# An antibody Fv against an IS110 family transposase

The target is an IS110 family transposase from Lactobacillaceae.

Target sequence: MHVLGIDVSRGRSSCALLYDHRVVTEFPIVHNKSGLSNLQSVIKNDPGVLPIFETTGVYSRVLAQFFNDLGIAYLEINPLEASIRMAGLRRQKTDRSDAIRLALLGIN

Starting Fv, with heavy (HC) and light (LC) chains each numbered sequentially: VH: EVQLVESGGGLVKPGGSLKLSCAASGFTIKDAHMSWVRQSPEKRLEWVATIVSYVKIPYYPDSVKGRFTISRDNAKNTLYLQMSSLRSDDTAIYYCTRRETTKNYFDYWGQGTILTVSS VL: DIVVTQSPKFMSTSAGDRVSITCKARQDVGVQFNWYQQKPGQSPKLLIYRDSNRYTGVPDRFTGSGSGTDFTLTISSVQSEDVADYFCQQHFFPFTTFGAGTKLELK

In silico complex, binder last:
């Protein structure tokens, strides 16, 4: 199962691509034409991948609109639910990014 | 202890095809992102292909997309670059490289194999 | 298209001098700049990764700095073995682009 965790920030995101709990790669994007074009390339080359991110407001709406315009299925998590579920992963005190933790929520 | 050894370079006419090989030792090739980077006679470096670790997802720049195919044989621990519709501006030294999976740098390079595309 | 502009093209200096090589990205698309050294007749070797981190075995005289679109490789006291071509690389997954290179010579 391929999952793309997207940790949305102001105008940027940190991404993690996971295949069956294996971290394949991590990469940043900027929410501009070039960054979104690169994101499209990642998904086009891995058509079964499921993007996952939390609803954070105007910055997550950019991604939601982008995926909707392309007809790409994605999972958007309520911030309270994400906070609760990710708190257990953070207590493990690893160096893992929140993008990886979000991707793990999508696998489980 | 990591070694990358390229082979298969040569002289090819425009429109021709050629397949490069890269024998890897000292690591399991499927556990790394593997790439080809070429260096022109003017010494410019250009990335031309990557195959992602574990899975076989490839990436190419527009300059070679549709003409080049990267592949990996895990049993032989060998990376390939199939090139077709070759042009004079494909003339270069072709390096096999290993790309670290999370930090995205090229930490090991082969010695390169030379492709010359000329009439 | 990602464009990286590297300068200078040539640098002639004296042993012990401090030198700087710069790379400018056309736009901020992510902060993953690496630096490579290529000595005559050799393949490139990694010096600096992710802007400022020295790769294993790289002497302390090599430092990377910068942010946004402007990045610098500094050699604080040039040695004779530092005569080489230097290349920056911007990695913007899944793509990557190299600067045109800087040739460092000693007078």
């Amino acid at each position: 199962m391929h999952v793309l965790g997207i940790d949305v920030s102001r105008g940027r995101s940190s991404c993690a691509l996971l295949y069956d709990h294996r971290v394949v790669t991590e990469f940043p994007i900027v929410h501009n034409k070039s960054g979104l074009s690169n994101l499209q390339s990642v998904i086009k080359n891995d058509p079964g991948v499921l993007p996952i991110f939390e609803t954070t407001g105007v910055y997550s709406r950019v991604l939601a609109q982008f995926f909707n315009d392309l007809g790409i299925a994605y999972l958007e998590i309520n911030p309270l639910e994400a906070s609760i579920r990710m708190a257990g992963l953070r207590r493990q005190k690893t160096d893992r990014s929140d993008a990886i933790r979000l991707a793990l929520l999508g696998i489980n | 202890e990591v070694q990358l050894v390229e082979s298969g370079g040569g002289l090819v006419k425009p429109g021709g095809s050629l397949k490069l090989s890269c024998a890897a030792s000292g690591f399991t090739i499927k556990d790394a992102h593997m790439s080809w980077v070429r260096q022109s006679p003017e010494k410019r470096l250009e990335w031309v292909a990557t195959i992602v670790s574990y899975v076989k997802i490839p990436y190419y720049p527009d300059s070679v997309k549709g003409r080049f195919t990267i592949s990996r044989d895990n049993a032989k621990n060998t990376l390939y670059l199939q090139m077709s519709s070759l042009r004079s501006d494909d003339t270069a030294i072709y390096y096999c490289t290993r790309r670290e999976t999370t930090k995205n740098y090229f930490d090991y390079w082969g010695q390169g194999t030379i492709l010359t595309v000329s009439s | 298209d990602i464009v990286v502009t590297q300068s200078p093209k040539f640098m002639s200096t004296s042993a012990g001098d401090r030198v700087s090589i710069t790379c400018k990205a056309r736009q901020d698309v992510g902060v993953q700049f690496n630096w490579y050294q290529q000595k005559p007749g050799q393949s490139p070797k990694l010096l600096i990764y992710r802007d400022s981190n020295r790769y294993t075995g790289v002497p302390d005289r090599f430092t990377g700095s910068g942010s946004g679109t402007d990045f610098t490789l500094t050699i604080s006291s040039v040695q004779s073995e530092d005569v080489a071509d230097y290349f920056c690389q911007q990695h913007f997954f899944p793509f990557t682009t190299f600067g045109a290179g800087t040739k460092l010579e000693l007078k």

All structures and effects described here come from computation, and none has been measured experimentally.

## The strand around target Val24

Problem 1. HC Val52 grazes target Val24, and the backbone of HC Thr101 hydrogen-bonds to target Thr25. What happens with tyrosine in place of Val52 and histidine in place of Thr101?

Solution. The mutant is predicted to weaken binding greatly, and no reliable complex emerges. Two added rings may crowd the strand, though neither can be blamed individually.

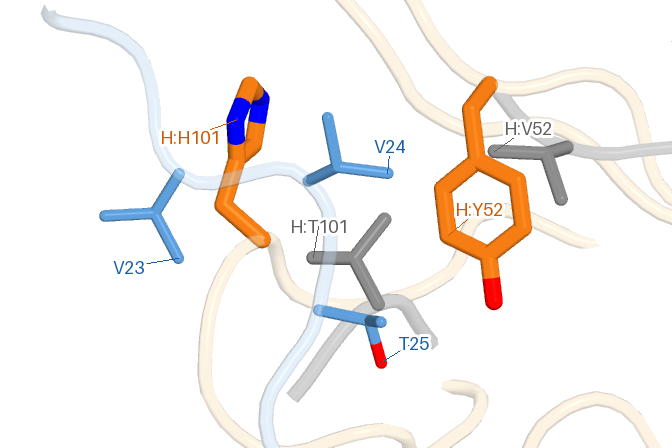
Histidine at HC 101 and tyrosine at HC 52 near target Val23, Val24 and Thr25, with old side chains gray, new ones orange and target residues blue. Only one of the repeated predictions is pictured each time, with dashes for its possible hydrogen bonds; some don't hold up in repeat predictions, and the text doesn't count them.

Problem 2. HC His33 rests on target Val24 and hydrogen-bonds to its backbone, while LC Val31 and Asp51 make no lasting contact. Consider asparagine in place of His33, threonine in place of Val31 and alanine in place of Asp51. How does the interface respond?

Solution. The modelled interface improves, and this mutant becomes the parent sequence. Asn33 keeps the hydrogen bond, the LC replacements make no steady contact, and HC Thr101 gains a backbone bond to target Glu26. The smaller amide may let the strand settle closer, but its contribution is not isolated.

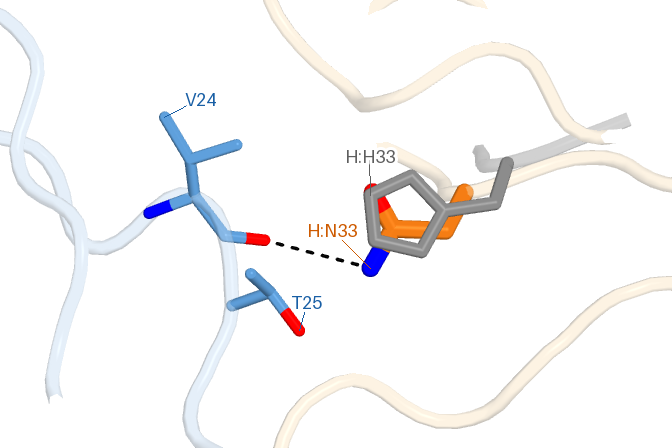
Asparagine in place of HC His33, beside target Val24 and Thr25.

## The target helix and adjoining strands

Problem 3. HC Ile57 lies against target Asn45 and Asp46, HC Tyr59 against target Val42 and Asn45, and LC Pro94 against target Asn38 and Val42. What follows from alanine in place of Ile57, histidine in place of Tyr59 and glycine in place of Pro94?

Solution. Expected affinity drops sharply, with no dependable binding arrangement. All three side chains shrink, probably uncovering the helix end, and glycine may loosen its loop.

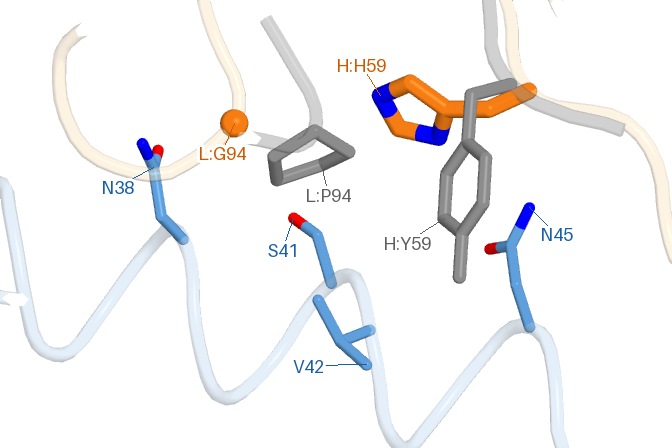
Histidine at HC 59 and glycine at LC 94, superimposed on the parent complex near target Asn38, Ser41, Val42 and Asn45.

Problem 4. HC Ser53 hydrogen-bonds to the target Val24 backbone. LC Phe92 covers target Val30, Ser34, Gly35 and Asn38, LC Phe93 covers target Thr25, Phe27 and Val42, and both backbones bond to Asn38. What about glycine in place of Ser53, lysine in place of Phe92 and leucine in place of Phe93?

Solution. The modelled interface deteriorates severely, leaving the Fv's placement uncertain. Losing two rings from a partly hydrophobic patch, while introducing a charge, is a plausible cause.

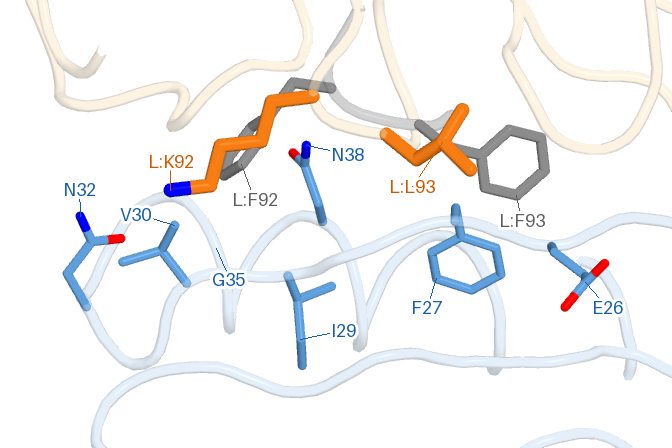
Lysine at LC 92 and leucine at LC 93, superimposed on the parent complex near target Phe27, Ile29, Val30 and Asn38.

Problem 5. HC Val55 touches target His2 and Tyr19, HC Thr102 touches target Glu26, and LC Pro94 meets target Asn38 and Val42. What is the effect of serine in place of Val55, proline in place of Thr102 and phenylalanine in place of Pro94?

Solution. This combination is expected to enhance affinity and is carried forward. The Fv shifts: Ser55 stays on Tyr19, Phe94 meets target Thr25, and Pro102 lies against Thr25 and Glu26, with a backbone bond to Thr25. HC Tyr59 and Asn104 gain hydrogen bonds to target Val42 and Thr25 respectively, while HC Ser53 loses its bond to Val24 and HC Thr101 its bond to Thr25. Proline may stiffen the loop in a shape that suits the strand, although the three replacements share the credit.

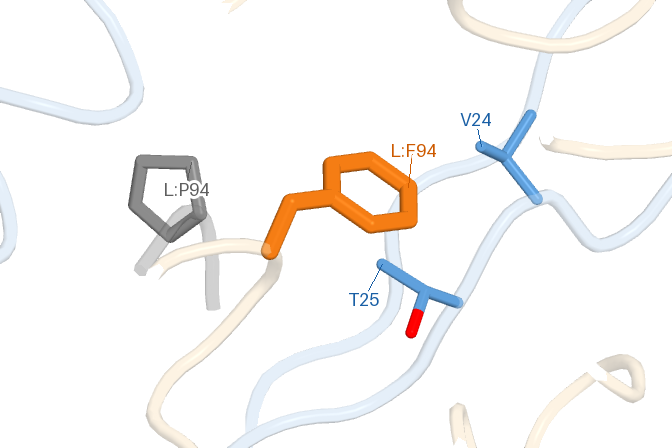
Phenylalanine in place of LC Pro94 near target Val24 and Thr25, with the two binders superimposed.

Problem 6. HC Ser53 now only brushes target Tyr19 and Val24, and LC His91 has no persistent contact. What comes of alanine in place of Ser53 and glutamine in place of His91?

Solution. The pair is predicted to strengthen binding and joins the parent sequence. Contacts are essentially unchanged and do not explain the gain. Removing an unpaired hydroxyl near nonpolar surface might help.

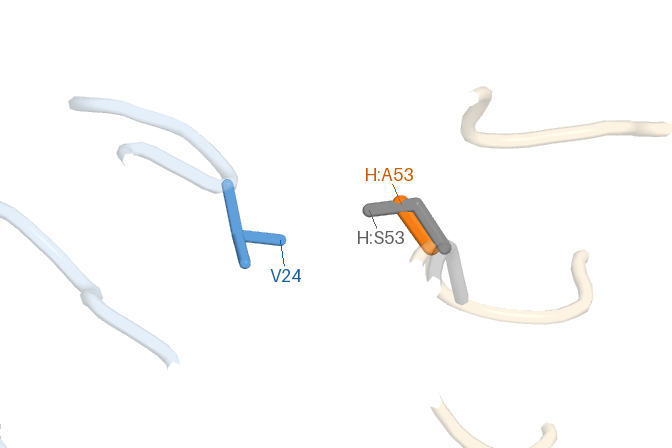
Alanine in place of HC Ser53, beside target Val24.

Problem 7. HC Asn33 bonds to the target Val24 backbone, LC Phe93 nestles among target Leu17, Thr25, Phe27 and Val42, and LC Phe94 touches Thr25. How does a mutant fare with leucine in place of both Asn33 and Phe93, and tryptophan in place of Phe94?

Solution. It is expected to reduce affinity greatly, and yields no trustworthy complex. Leucine cannot supply the side-chain hydrogen bond at 33 and may underfill the space at 93, while tryptophan could be too bulky.

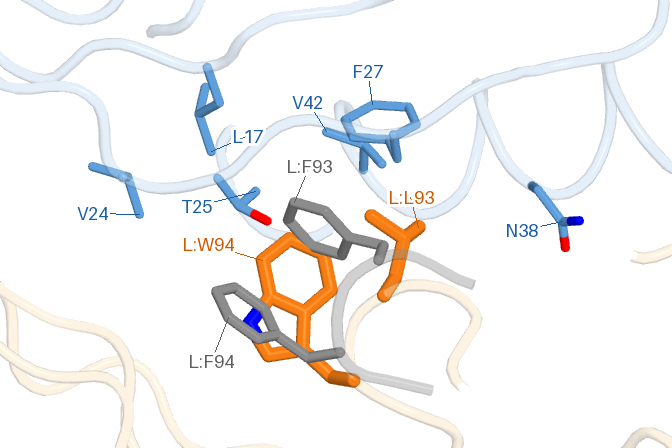
Leucine at LC 93 and tryptophan at LC 94, among target Leu17, Val24, Thr25, Phe27 and Val42.

Problem 8. HC Asn33 and LC Phe93 sit as just described, and HC Tyr54 leans on target Arg22. What results from histidine in place of Asn33, phenylalanine in place of Tyr54 and aspartate in place of Phe93?

Solution. Predicted binding is far weaker, again without a credible complex. Histidine was accommodated in the starting design and phenylalanine keeps the ring at 54, so the likeliest culprit is a carboxylate among hydrophobic residues.

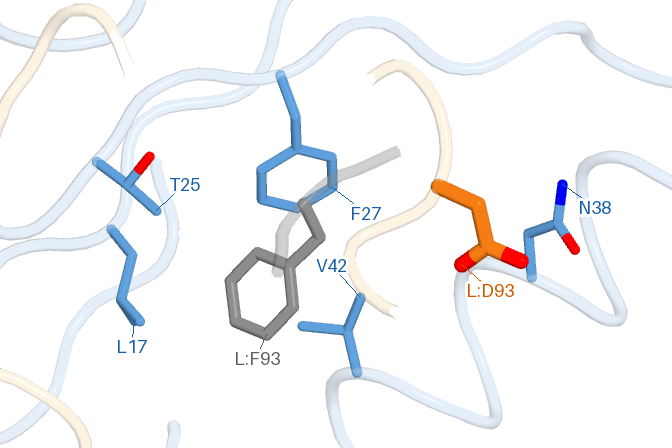
Aspartate at LC 93, superimposed on the parent complex near target Leu17, Thr25, Phe27 and Val42.

## Target Asn45, Arg12 and the strand edge

Problem 9. HC Ile57 rests on target Asn45 and Asp46, and LC Asp28 forms a salt bridge with target Arg12. What do serine in place of Ile57 and asparagine in place of Asp28 do?

Solution. The modelled interface deteriorates markedly. Ser57 merely skims target His2 and Tyr19, and neutral Asn28 loses Arg12. HC Pro58 and Tyr59 also lose their hydrogen bonds to target Asn45 and Val42, suggesting that both flanks of the interface have loosened.

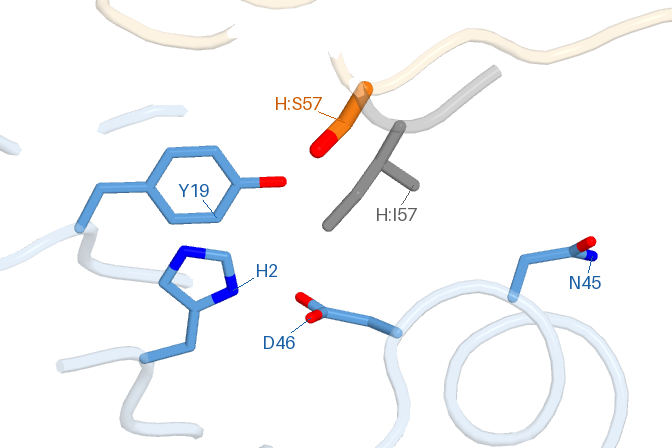
Serine in place of HC Ile57, with target His2, Tyr19, Asn45 and Asp46.

Problem 10. HC Ile57 retains its contacts in the parent, HC Asn104 hydrogen-bonds to target Thr25, and LC Gly30 just reaches target Arg12. What happens with leucine in place of Ile57, histidine in place of Asn104 and aspartate in place of Gly30?

Solution. A large loss of affinity is predicted. His104 keeps the Thr25 bond and Asp30 pairs with Arg12, but Leu57 moves to target Tyr19, and the same Pro58 and Tyr59 bonds disappear. This echo of the serine result suggests that isoleucine's particular shape holds the loop against Asn45.

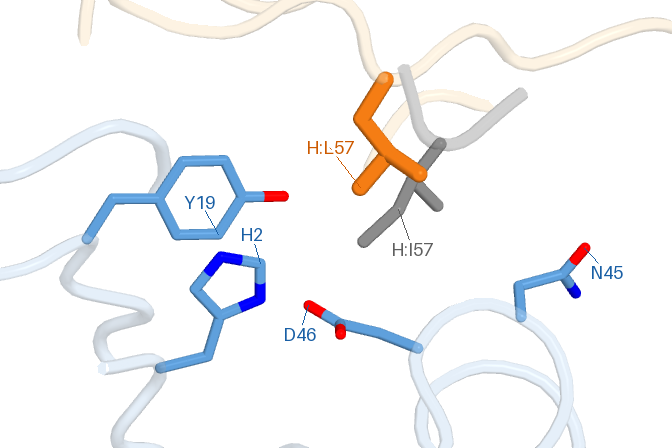
Leucine in place of HC Ile57, with target His2, Tyr19, Asn45 and Asp46.

Problem 11. HC Asn104 hydrogen-bonds to target Thr25, and LC Gln27 to target Ser34. What is the effect of tyrosine in place of each?

Solution. The replacements are predicted to weaken binding substantially. Tyr104 bonds instead to the target Glu26 backbone, Tyr27 scarcely meets Ser34, and HC Pro102 loses both backbone bonds to the strand. The large rings probably disrupt a fit that suits amides.

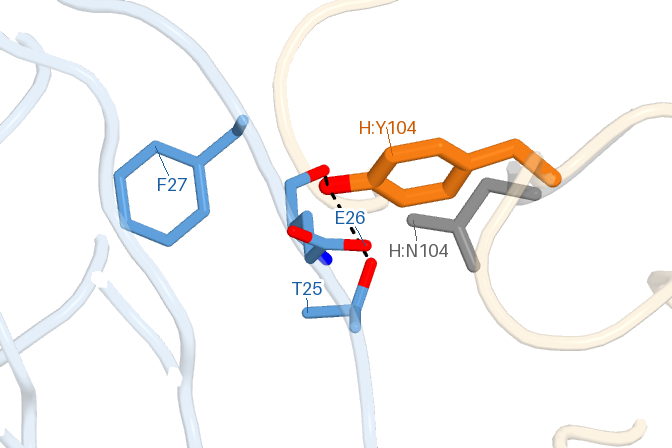
Tyrosine in place of HC Asn104, near target Thr25, Glu26 and Phe27.

## Target Arg22 and its surroundings

Problem 12. HC Tyr54 leans on target Arg22. HC Tyr59 covers target Val42 and Asn45 and bonds to the Val42 backbone, while HC Thr101 grazes target Val23 and Val24. What follows from valine in place of Tyr54, serine in place of Tyr59 and glutamate in place of Thr101?

Solution. The modelled interface deteriorates considerably. Val54 touches target Tyr19 and Arg22, Glu101 forms a salt bridge with Arg22, and Ser59 bonds to Asn45. However, Ser59 leaves Val42, and HC Ile57 and Pro58 lose Asn45. The new polar contacts apparently cannot compensate.

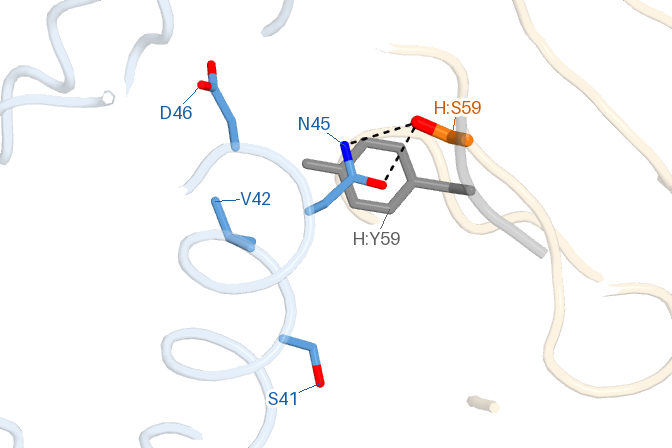
Serine in place of HC Tyr59, near target Ser41, Val42, Asn45 and Asp46.

Problem 13. HC Asn33, Thr101 and Pro102 line the target strand from Val23 to Glu26, with Asn33 and Pro102 supplying hydrogen bonds. What about tyrosine in place of Asn33, phenylalanine in place of Thr101 and leucine in place of Pro102?

Solution. Expected affinity falls steeply, and no convincing complex forms. Added bulk and lost loop rigidity may both prevent close approach to the strand.

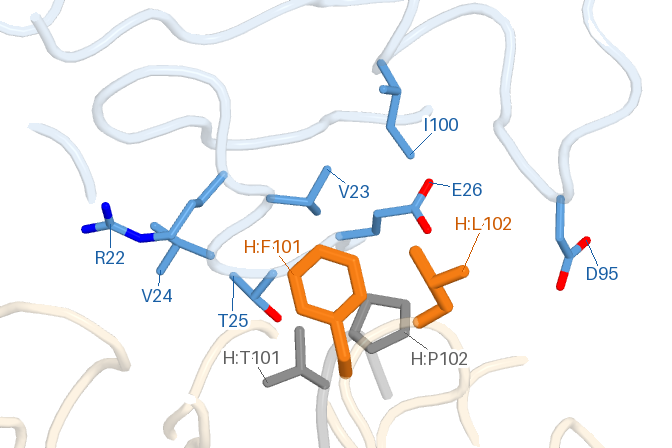
Phenylalanine at HC 101 and leucine at HC 102, along target Arg22 through Glu26.

Problem 14. HC Tyr54 contacts target Arg22, and LC Gly30 lightly touches target Arg12. How do valine in place of Tyr54 and aspartate in place of Gly30 fare together?

Solution. They are expected to reduce affinity. Val54 still touches Arg22, which gains a salt bridge from HC Asp31, and Asp30 pairs with Arg12 and meets target Pro28. These contacts do not explain the decline, though valine may be a poorer partner for arginine than an aromatic ring.

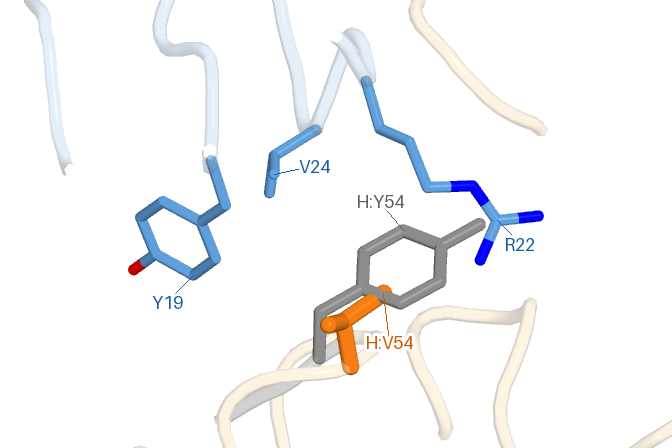
Valine in place of HC Tyr54, near target Tyr19, Arg22 and Val24.

Problem 15. HC Val52 rests on target Tyr19, and HC Tyr54 on target Arg22. What results from glutamine in place of Val52 and arginine in place of Tyr54?

Solution. Binding is predicted to be much weaker. Gln52 bonds to target His2 and touches Val24, but Arg54 brings positive charge beside Arg22, and HC Tyr59 loses target Val42. Repulsion plausibly helps displace the loop.

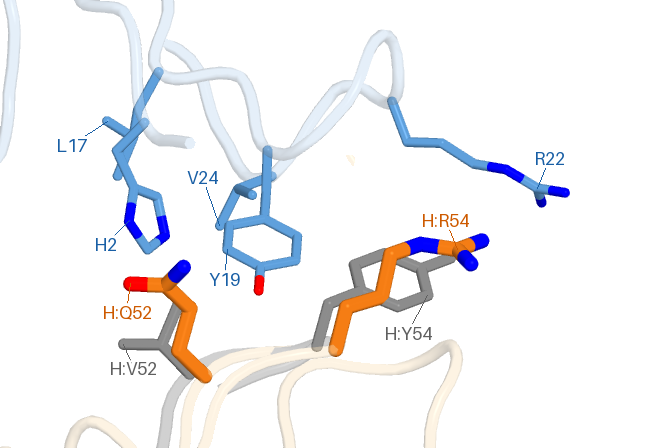
Glutamine at HC 52 and arginine at HC 54, near target His2, Tyr19, Arg22 and Val24.

## What the target asks of a binder

The best design is the mutant from Problem 6, with a confidently modelled interface and far stronger predicted binding than the start. It carries HC Asn33, Ala53, Ser55 and Pro102, and LC Thr31, Ala51, Gln91 and Phe94.

Its sequence is: VH: EVQLVESGGGLVKPGGSLKLSCAASGFTIKDANMSWVRQSPEKRLEWVATIVAYSKIPYYPDSVKGRFTISRDNAKNTLYLQMSSLRSDDTAIYYCTRRETPKNYFDYWGQGTILTVSS VL: DIVVTQSPKFMSTSAGDRVSITCKARQDVGTQFNWYQQKPGQSPKLLIYRASNRYTGVPDRFTGSGSGTDFTLTISSVQSEDVADYFCQQQFFFFTTFGAGTKLELK

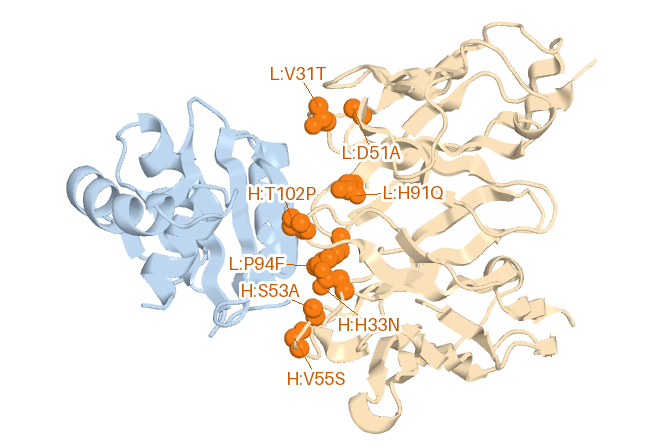
The whole complex, with the target pale blue, the binder pale orange and side chains that differ from the start as orange spheres.

Because replacements came in groups, preferences at single positions remain inferences. The predictions favor compact residues along target Val24 to Glu26: amides at HC 33 and 104 for hydrogen bonding, and proline at HC 102. They favor phenylalanines at LC 92 to 95, covering the surface from target Thr25 and Phe27 to Ser41 and Val42, and HC Ile57 and Tyr59 at the helix end around target Asn45. At the margins, they favor HC Tyr54 against target Arg22, LC Asp28 opposite Arg12 and LC Gln27 beside Ser34.

The predictions disfavor bulky side chains against the strand, charge in the hydrophobic patch, positive charge next to target Arg22, and new salt bridges gained at the cost of existing packing and backbone hydrogen bonds.